The target is the transposase C of IS166 homeodomain protein from Planctomycetia.

Target sequence: MNEGAASEIAELERELNRLQRSIRLAIEAQLRKFAGRSFGSLAENQQVATSIHALLDRHGLRVRCSECGHPAILRVSPRGGLAKGAFVFDHTIEGRRTFHGGRATMPELRLVSKPARKNSSRKAVG

Starting binder: QSYREFLAENLDFIEEGESELYELARRRPSPESQIAASLYETAKDDYAVLLQLYGDGMTPEERRLLAQLRSIFARLVAFMAEREEDEEDEDEDQ

In silico complex, binder last:
């Protein structure tokens, strides 16, 4: 049973990987339903943004900043005088934390892959 | 069928399958059982996330995707149960 068992589990793994693409498409379709919405309060908007980030992070994903295209974390900032906060794209660009966006409602979300690992090519050399 | 009931039924299905799989893997550790447990755990989280995203409505396409995931979960449990069942029969004397 050893070779047969290994073959069966490998096939199940391949099937799950193929479904991963469908899962990503389903996520994008559902996220499009959120565009233009606000969820009642600052706290609820923040909770939704946090939940979206956690979901995407589990799938190796980030949102794409609509202004610059960089991978970003969707957040809700209380600044700017908006009672329910502002939806922003939080990212680091060339070592500097940068925020874009600032709408009162959920932006249209597009997906990109998470950034490469921080230590992938970094070495302390002058 | 309310969304809350639908969610609970689907999560119960996954939790029962996970418990069965882990018990089978514990009784007979193997590379295959470790892989099966890892795949189930990962897929369980994905399934739970998809359920949360579907909210109040599911399209036929979304239902098909969930059915495919449920099928893989059931096949992982059956894969382990068939092998463990054979070993249990062998251990149970005649």
């Amino acid at each position: 049973m050893n070779e047969g068992a290994a073959s069966e589990i490998a096939e199940l793994e391949r099937e799950l990987n193929r479904l991963q693409r469908s899962i990503r498409l389903a996520i994008e379709a559902q996220l499009r339903k959120f565009a233009g919405r606000s969820f009642g309060s600052l706290a609820e908007n923040q909770q939704v943004a946090t939940s979206i980030h956690a979901l995407l992070d589990r799938h190796g994903l980030r949102v794409r900043c609509s202004e610059c295209g960089h991978p970003a974390i969707l957040r809700v900032s209380p600044r700017g005088g908006l009672a329910k906060g502002a939806f922003v794209f939080d990212h680091t660009i060339e070592g500097r934390r940068t925020f874009h966006g600032g709408r009162a409602t959920m932006p249209e979300l597009r997906l990109v892959s998470k950034p490469a690992r921080k230590n992938s090519s970094r070495k302390a050399v002058g | 069928q309310s969304y809350r009931e639908f969610l609970a039924e689907n999560l119960d299905f996954i939790e029962e399958g996970e418990s069965e799989l882990y018990e089978l893997a514990r009784r007979r550790p193997s590379p295959e059982s470790q892989i099966a447990a890892s795949l189930y755990e990962t897929a369980k989280d994905d399934y739970a996330v998809l359920l949360q995203l579907y909210g109040d409505g599911m399209t036929p396409e979304e239902r098909r995707l969930l059915a495919q995931l449920r099928s893989i979960f059931a096949r992982l449990v059956a894969f382990m149960a068939e092998r463990e069942e054979d070993e249990e029969d062998e251990d149970e004397d005649q």

All structures and binding effects here are computed, not measured.

The first variant makes L53Y and Y54H in the binder's second helix, where L53 touches target I27, Q30 and L55, and Y54 touches target Q30. Given these mutations, the model would expect diminished binding. No reliable pose emerges, though added polarity may suit this largely hydrophobic patch poorly. The starting binder remains the incumbent, the best design so far.

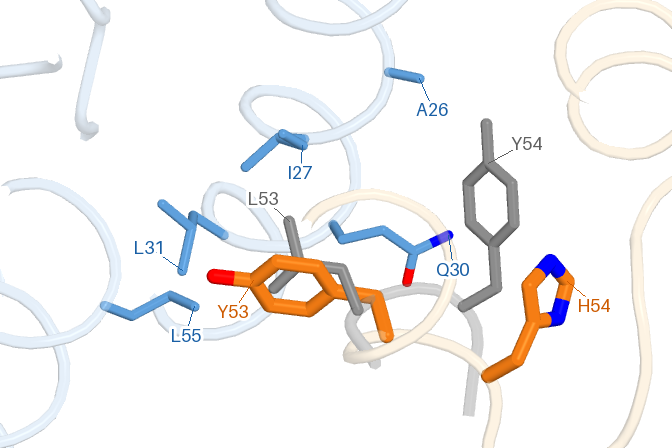
L53Y and Y54H near target I27, Q30 and L55, with old side chains gray, new ones orange and target residues blue. Only one of the repeated predictions is pictured each time, with dashes for its possible hydrogen bonds; a bond that most other predictions lack is treated as absent in the text.

E32D shortens a side chain resting on target A5 and A6, while L53E charges the leucine site beside target I27 and L55. After both, predicted affinity is much lower. The pose is uncertain, but burying a carboxylate among hydrocarbons is a plausible cost.

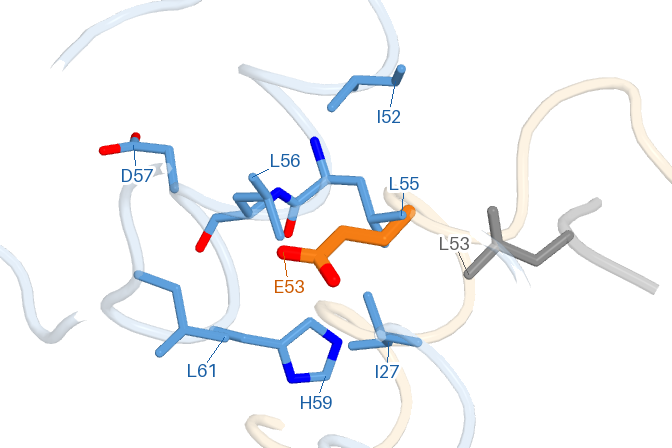
L53E, overlaid on the earlier pose, near target I27, L55 and L56.

T42G and Q52E alter residues with no lasting target contact, while L53F and Y54F revisit the patch around target I27 and Q30. With these four, the binder is predicted to bind better, and the variant becomes the incumbent. E52 forms a salt bridge with target R58 and a hydrogen bond to H59. F53 meets target I27, L55 and L56, and F54 covers target A26, I27 and Q30. Charge pairing and nonpolar rings may both contribute.

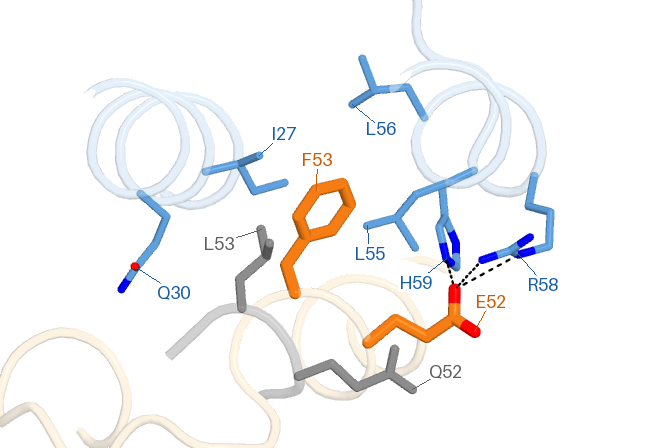
L53F and Q52E among target I27, L55, R58 and H59.

V49L enlarges a residue lying against target I27 and H59; E90T changes a loop residue off the interface. The model expects improved binding, and both are kept. L49 also reaches target L61, and binder F53 gains target L31, suggesting a better-filled hydrophobic patch.

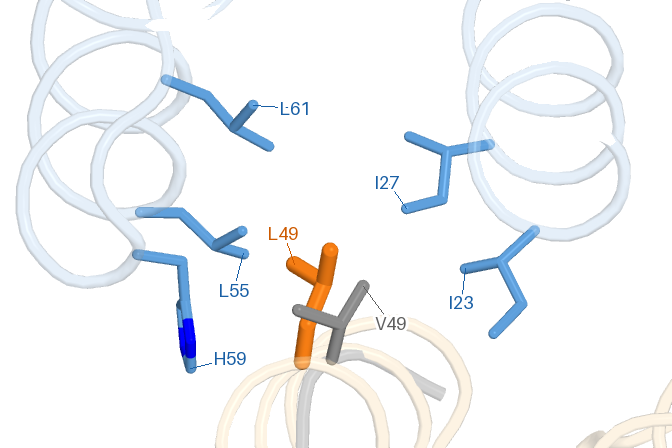
V49L beside target I27, H59 and L61.

L49F replaces that leucine, and R75I removes a third-helix arginine that touches target L12 and pairs with E15. Afterward, computed affinity is far lower. The binder cannot be placed reliably, so crowding by the ring and loss of the charge pair are only possible explanations.

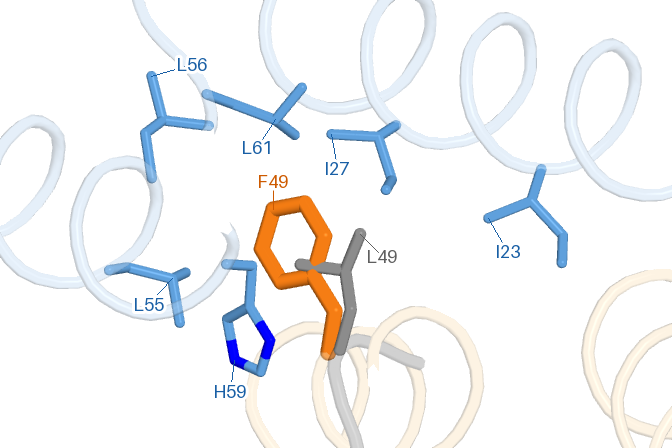
L49F near target I23, I27, H59 and L61.

Next come D46G, I72L and R75K. D46 hydrogen-bonds to target Q20, I72 grazes target L12, E15, L16 and L19, and R75 pairs with target E15. So changed, the binder is predicted to bind better, and all three carry forward. L72 settles against target L12, E15 and L16, while K75 preserves the salt bridge. Closer packing may outweigh the lost hydrogen bond.

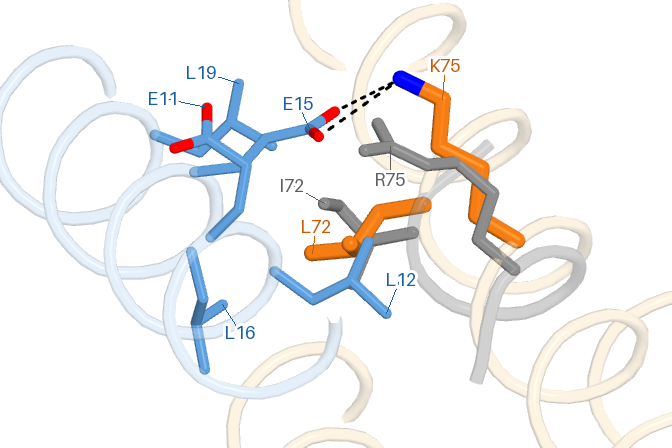
I72L and R75K facing target L12, E15 and L16.

L49M and L69M replace leucines, the first touching target I23, I27, H59 and L61, the second target L19. Given two methionines, the model expects weaker binding. M69 adds target I23, but M49 loses target L61. Flexible methionine may fit these sites less snugly than branched leucine.

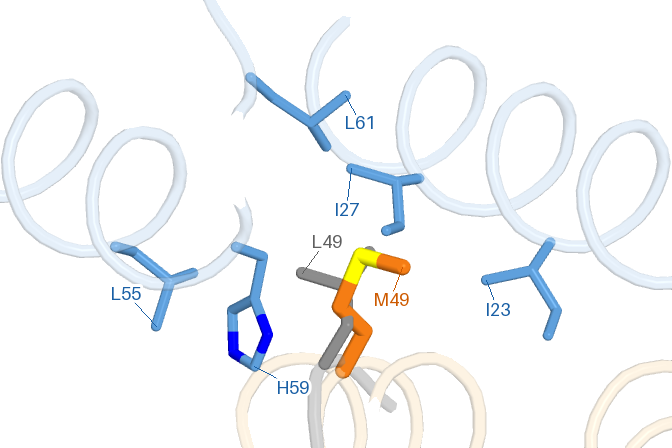
L49M near target I23, I27, H59 and L61.

E62V changes a residue with no persistent contact, and E82K reverses a negative charge close to target E8. After this pair, predicted affinity is higher, making a new incumbent. V62 stays unengaged, while K82 forms a salt bridge with target E8. Turning repulsion into attraction is the likeliest explanation.

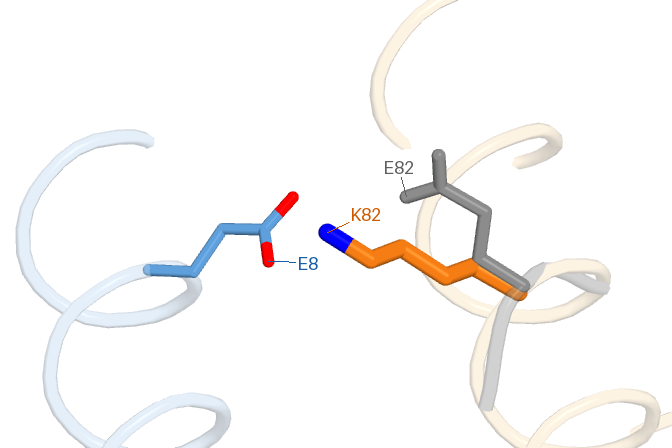
E82K beside target E8.

E32Q and R83M neutralize two residues at target A5, which the glutamate touches and the arginine only brushes. The binder is expected to bind about as well as before, so the incumbent stays. Q32 skims target I9 and M83 has no regular partner, suggesting that the original contacts add little at this stage.

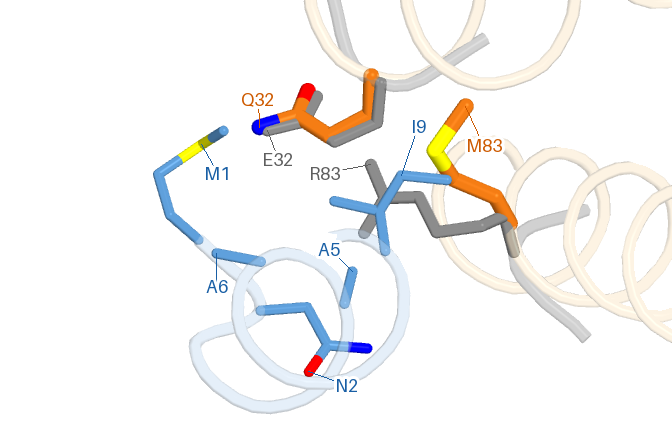
E32Q and R83M near target A5, A6 and I9.

E52V removes the partner of target R58 and H59, and L65E replaces a leucine on target S22 and I23. Given these, expected binding is greatly diminished. V52 touches target L55 but forfeits the salt bridge and hydrogen bond, while E65 hardly reaches the target. Lost polar pairing and a charge beside hydrophobic residues could each hurt.

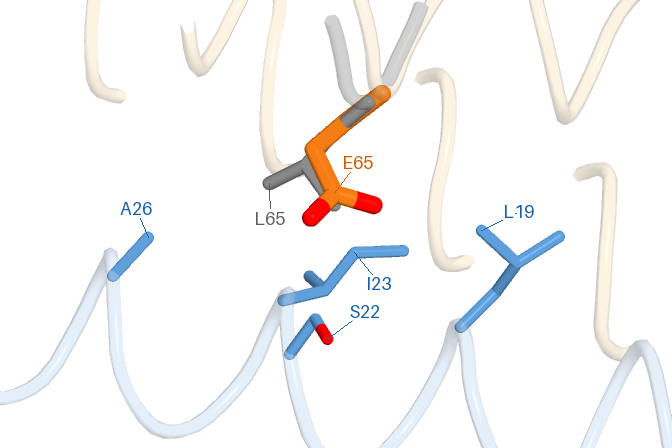
L65E near target L19, S22 and I23.

F53Y and F79N change two rings, the first on target I27, Q30, L31 and L55, the second on target A5, E8, I9 and L12. Modelled affinity then falls sharply. Y53 keeps its neighbors, but N79 trades broad packing for a hydrogen bond to target E8, and binder K82 loses its salt bridge. The lost hydrophobic cover probably matters, though the new hydroxyl may too.

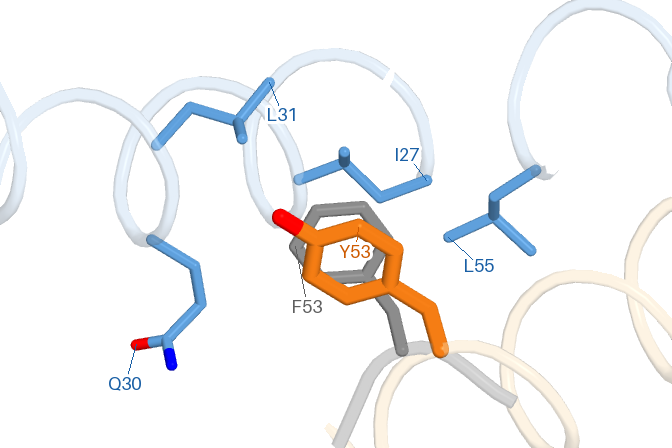
F53Y among target I27, Q30, L31 and L55.

D45Q alters a hydrogen-bond partner of target H59, and L76Q a leucine on target L12. With both glutamines, the binder is predicted to bind much worse. Q45 only brushes target H59, and Q76 sets an amide against target L12, plausibly spoiling both a polar and a nonpolar match.

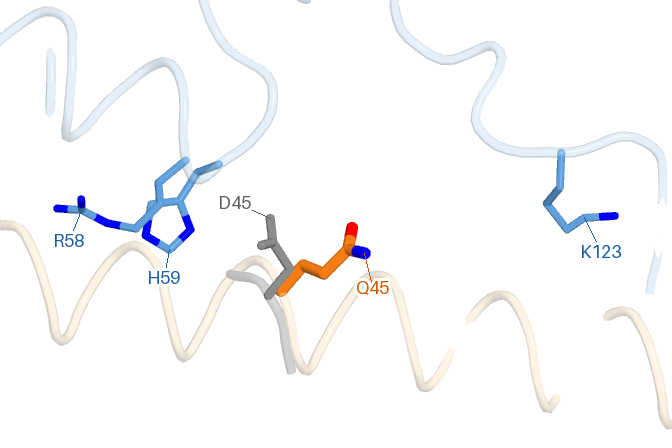
D45Q near target R58 and H59.

F6E, in the first helix, and E41A, in the second, change residues that do not consistently meet the target. The model expects improved binding, and this variant becomes the incumbent. Neither new residue engages the target, although binder R83 gains a salt bridge with target E8. Any effect seems indirect, and the contacts do not show how it arises.

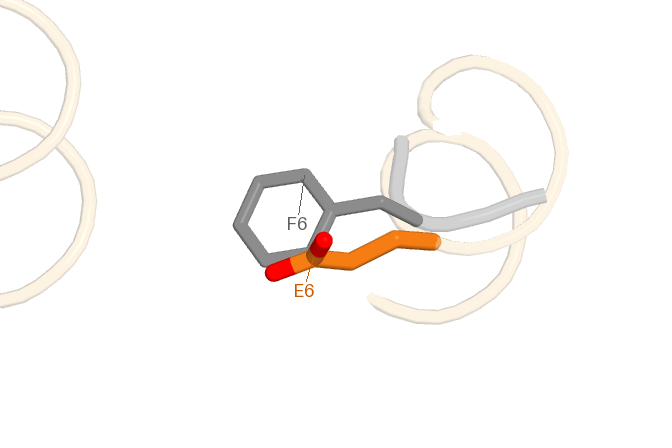
F6E, with no target residue close enough to draw.

A36K, F54Y and R83Q come together. A36 grazes target I9, F54 covers target A26, I27 and Q30, and R83 touches target A5 and pairs with E8. After these mutations, predicted affinity is much lower. K36 leans on target I9, Y54 hydrogen-bonds to the backbone of target A26 but leaves I27, and Q83 disengages. The new contacts apparently cannot repay the lost packing and salt bridge.

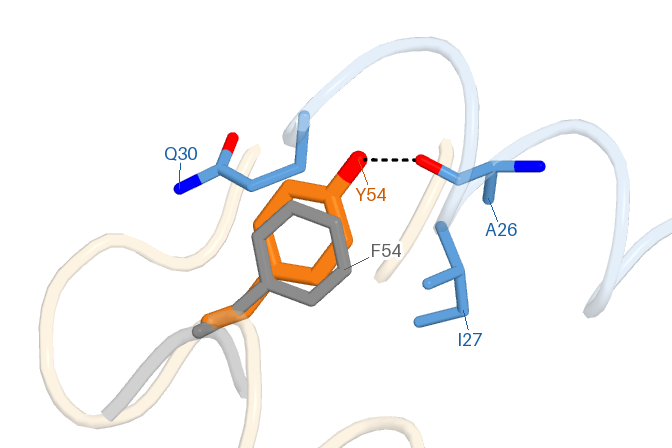
F54Y beside target A26, I27 and Q30.

Another variant combines A43M, L49Q, L72R and R83W. A43 skims target L16, L49 touches target I27 and H59, L72 lies on target L12, E15 and L16, and R83 pairs with target E8. This binder is expected to bind far worse. M43 packs against target L16 and Q49 keeps its neighbors, but R72 retains only target E15 and W83 loses contact. Polar groups at two leucine sites and the missing salt bridge are all suspects.

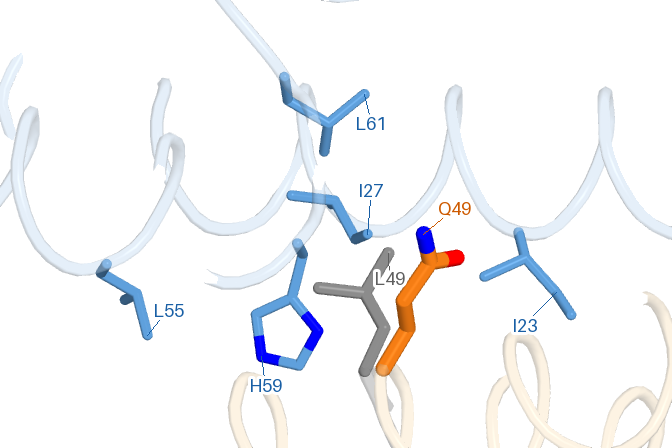
L49Q near target I27, H59 and L61.

D45Y replaces the aspartate bonded to target H59, and K75P the lysine paired with target E15. Given both, the model expects greatly diminished binding. Y45 hydrogen-bonds to the histidine's backbone, while P75 keeps target L12 but has no salt bridge. Proline may also distort the helix, as binder L72 and F79 both lose target L12.

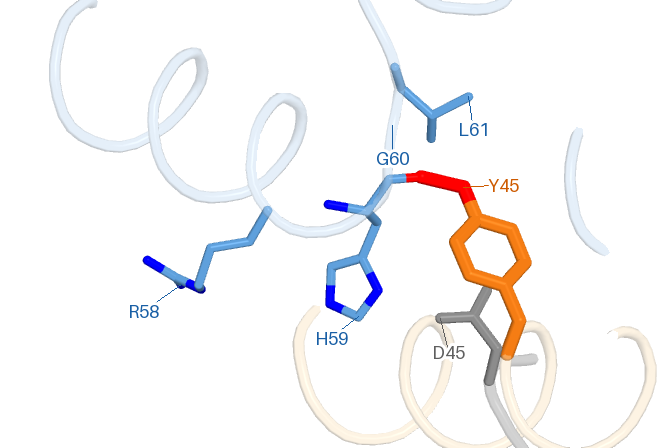
D45Y near target R58, H59 and G60.

L39V trims a residue spanning target I9, L12, E13 and L16, and A48L enlarges one at the edge of target H59. Afterward, computed affinity is about the same, and neither is kept. V39 holds only target E13 and L16, and L48 remains marginal. The contacts do not explain why the reduced packing is tolerated.

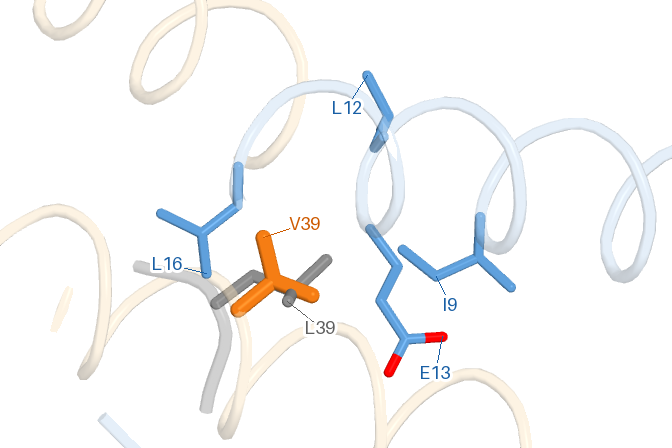
L39V facing target I9, L12, E13 and L16.

Y3P, A8V and N10A change first-helix residues off the interface, while A48L again replaces the alanine grazing target H59. The binder is predicted to bind much as before, and the incumbent stands. None of the four makes a firm target contact, which fits a peripheral role.

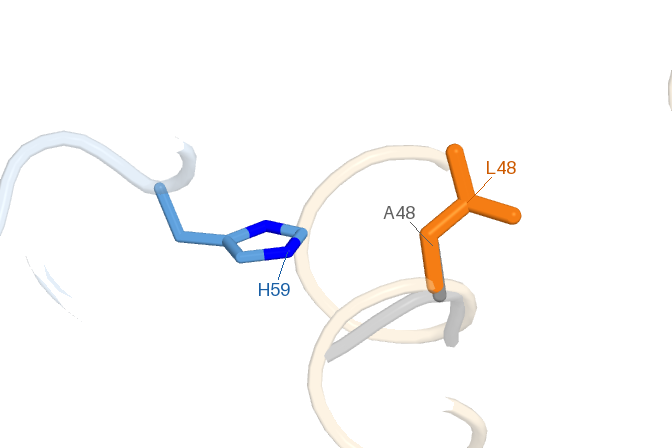
A48L beside target H59.

E32Q changes the glutamate on target A5, and L69W the leucine on target L19. Given this pair, expected binding is much weaker. Q32 disengages and W69 spreads over target L16, L19 and I23, while binder D45 loses target H59 and binder L72 loses target L12. Since E32Q was tolerated in an earlier combination, the bulky ring is the likelier cause, perhaps by prying the surfaces apart.

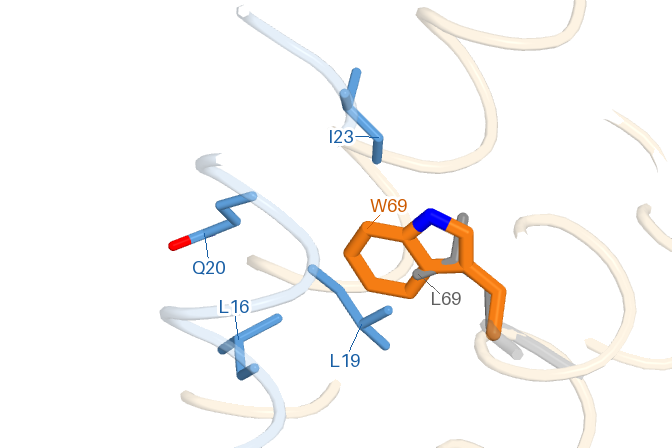
L69W among target L16, L19, Q20 and I23.

The best design is the incumbent, predicted to bind far better than the start, with a confidently modelled interface. It carries F6E, E41A, T42G, D46G, V49L, Q52E, L53F, Y54F, E62V, I72L, R75K, E82K and E90T.

Final binder: QSYREELAENLDFIEEGESELYELARRRPSPESQIAASLYAGAKDGYALLLEFFGDGMTPEVRRLLAQLRSLFAKLVAFMAKREEDEEDTDEDQ

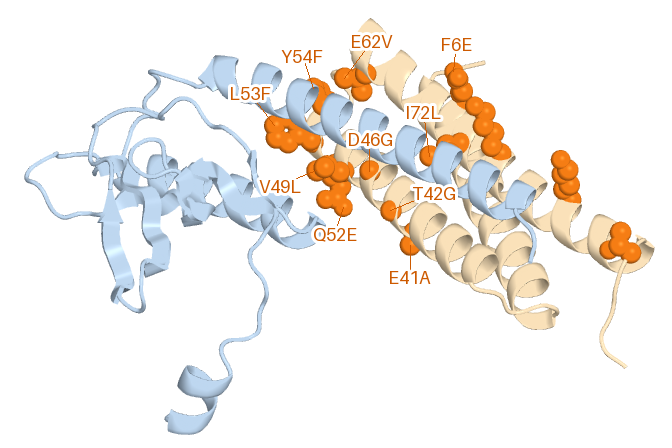
The final complex, with the target pale blue, the binder pale orange and side chains that differ from the start as orange spheres.

The predictions favor a hydrophobic face on the binder's second and third helices, bordered by complementary charges. Because mutations came in groups, individual preferences are inferences. Leucine at binder position 49 and phenylalanines at 53 and 54 suit the patch around target I27. Binder leucines 50, 65 and 69 cover target L19 and I23, while leucines 72 and 76, phenylalanine 79 and an aliphatic residue at 39 cover the stripe of target I9, L12 and L16.

At the borders, the model favors acidic binder D45 and E52 facing target R58 and H59, and basic binder K75, K82 and R83 facing target E15 and E8. It disfavors variants that put charges, amides or tyrosine hydroxyls into the hydrophobic face, large rings at binder positions 49 or 69, or proline in the third helix.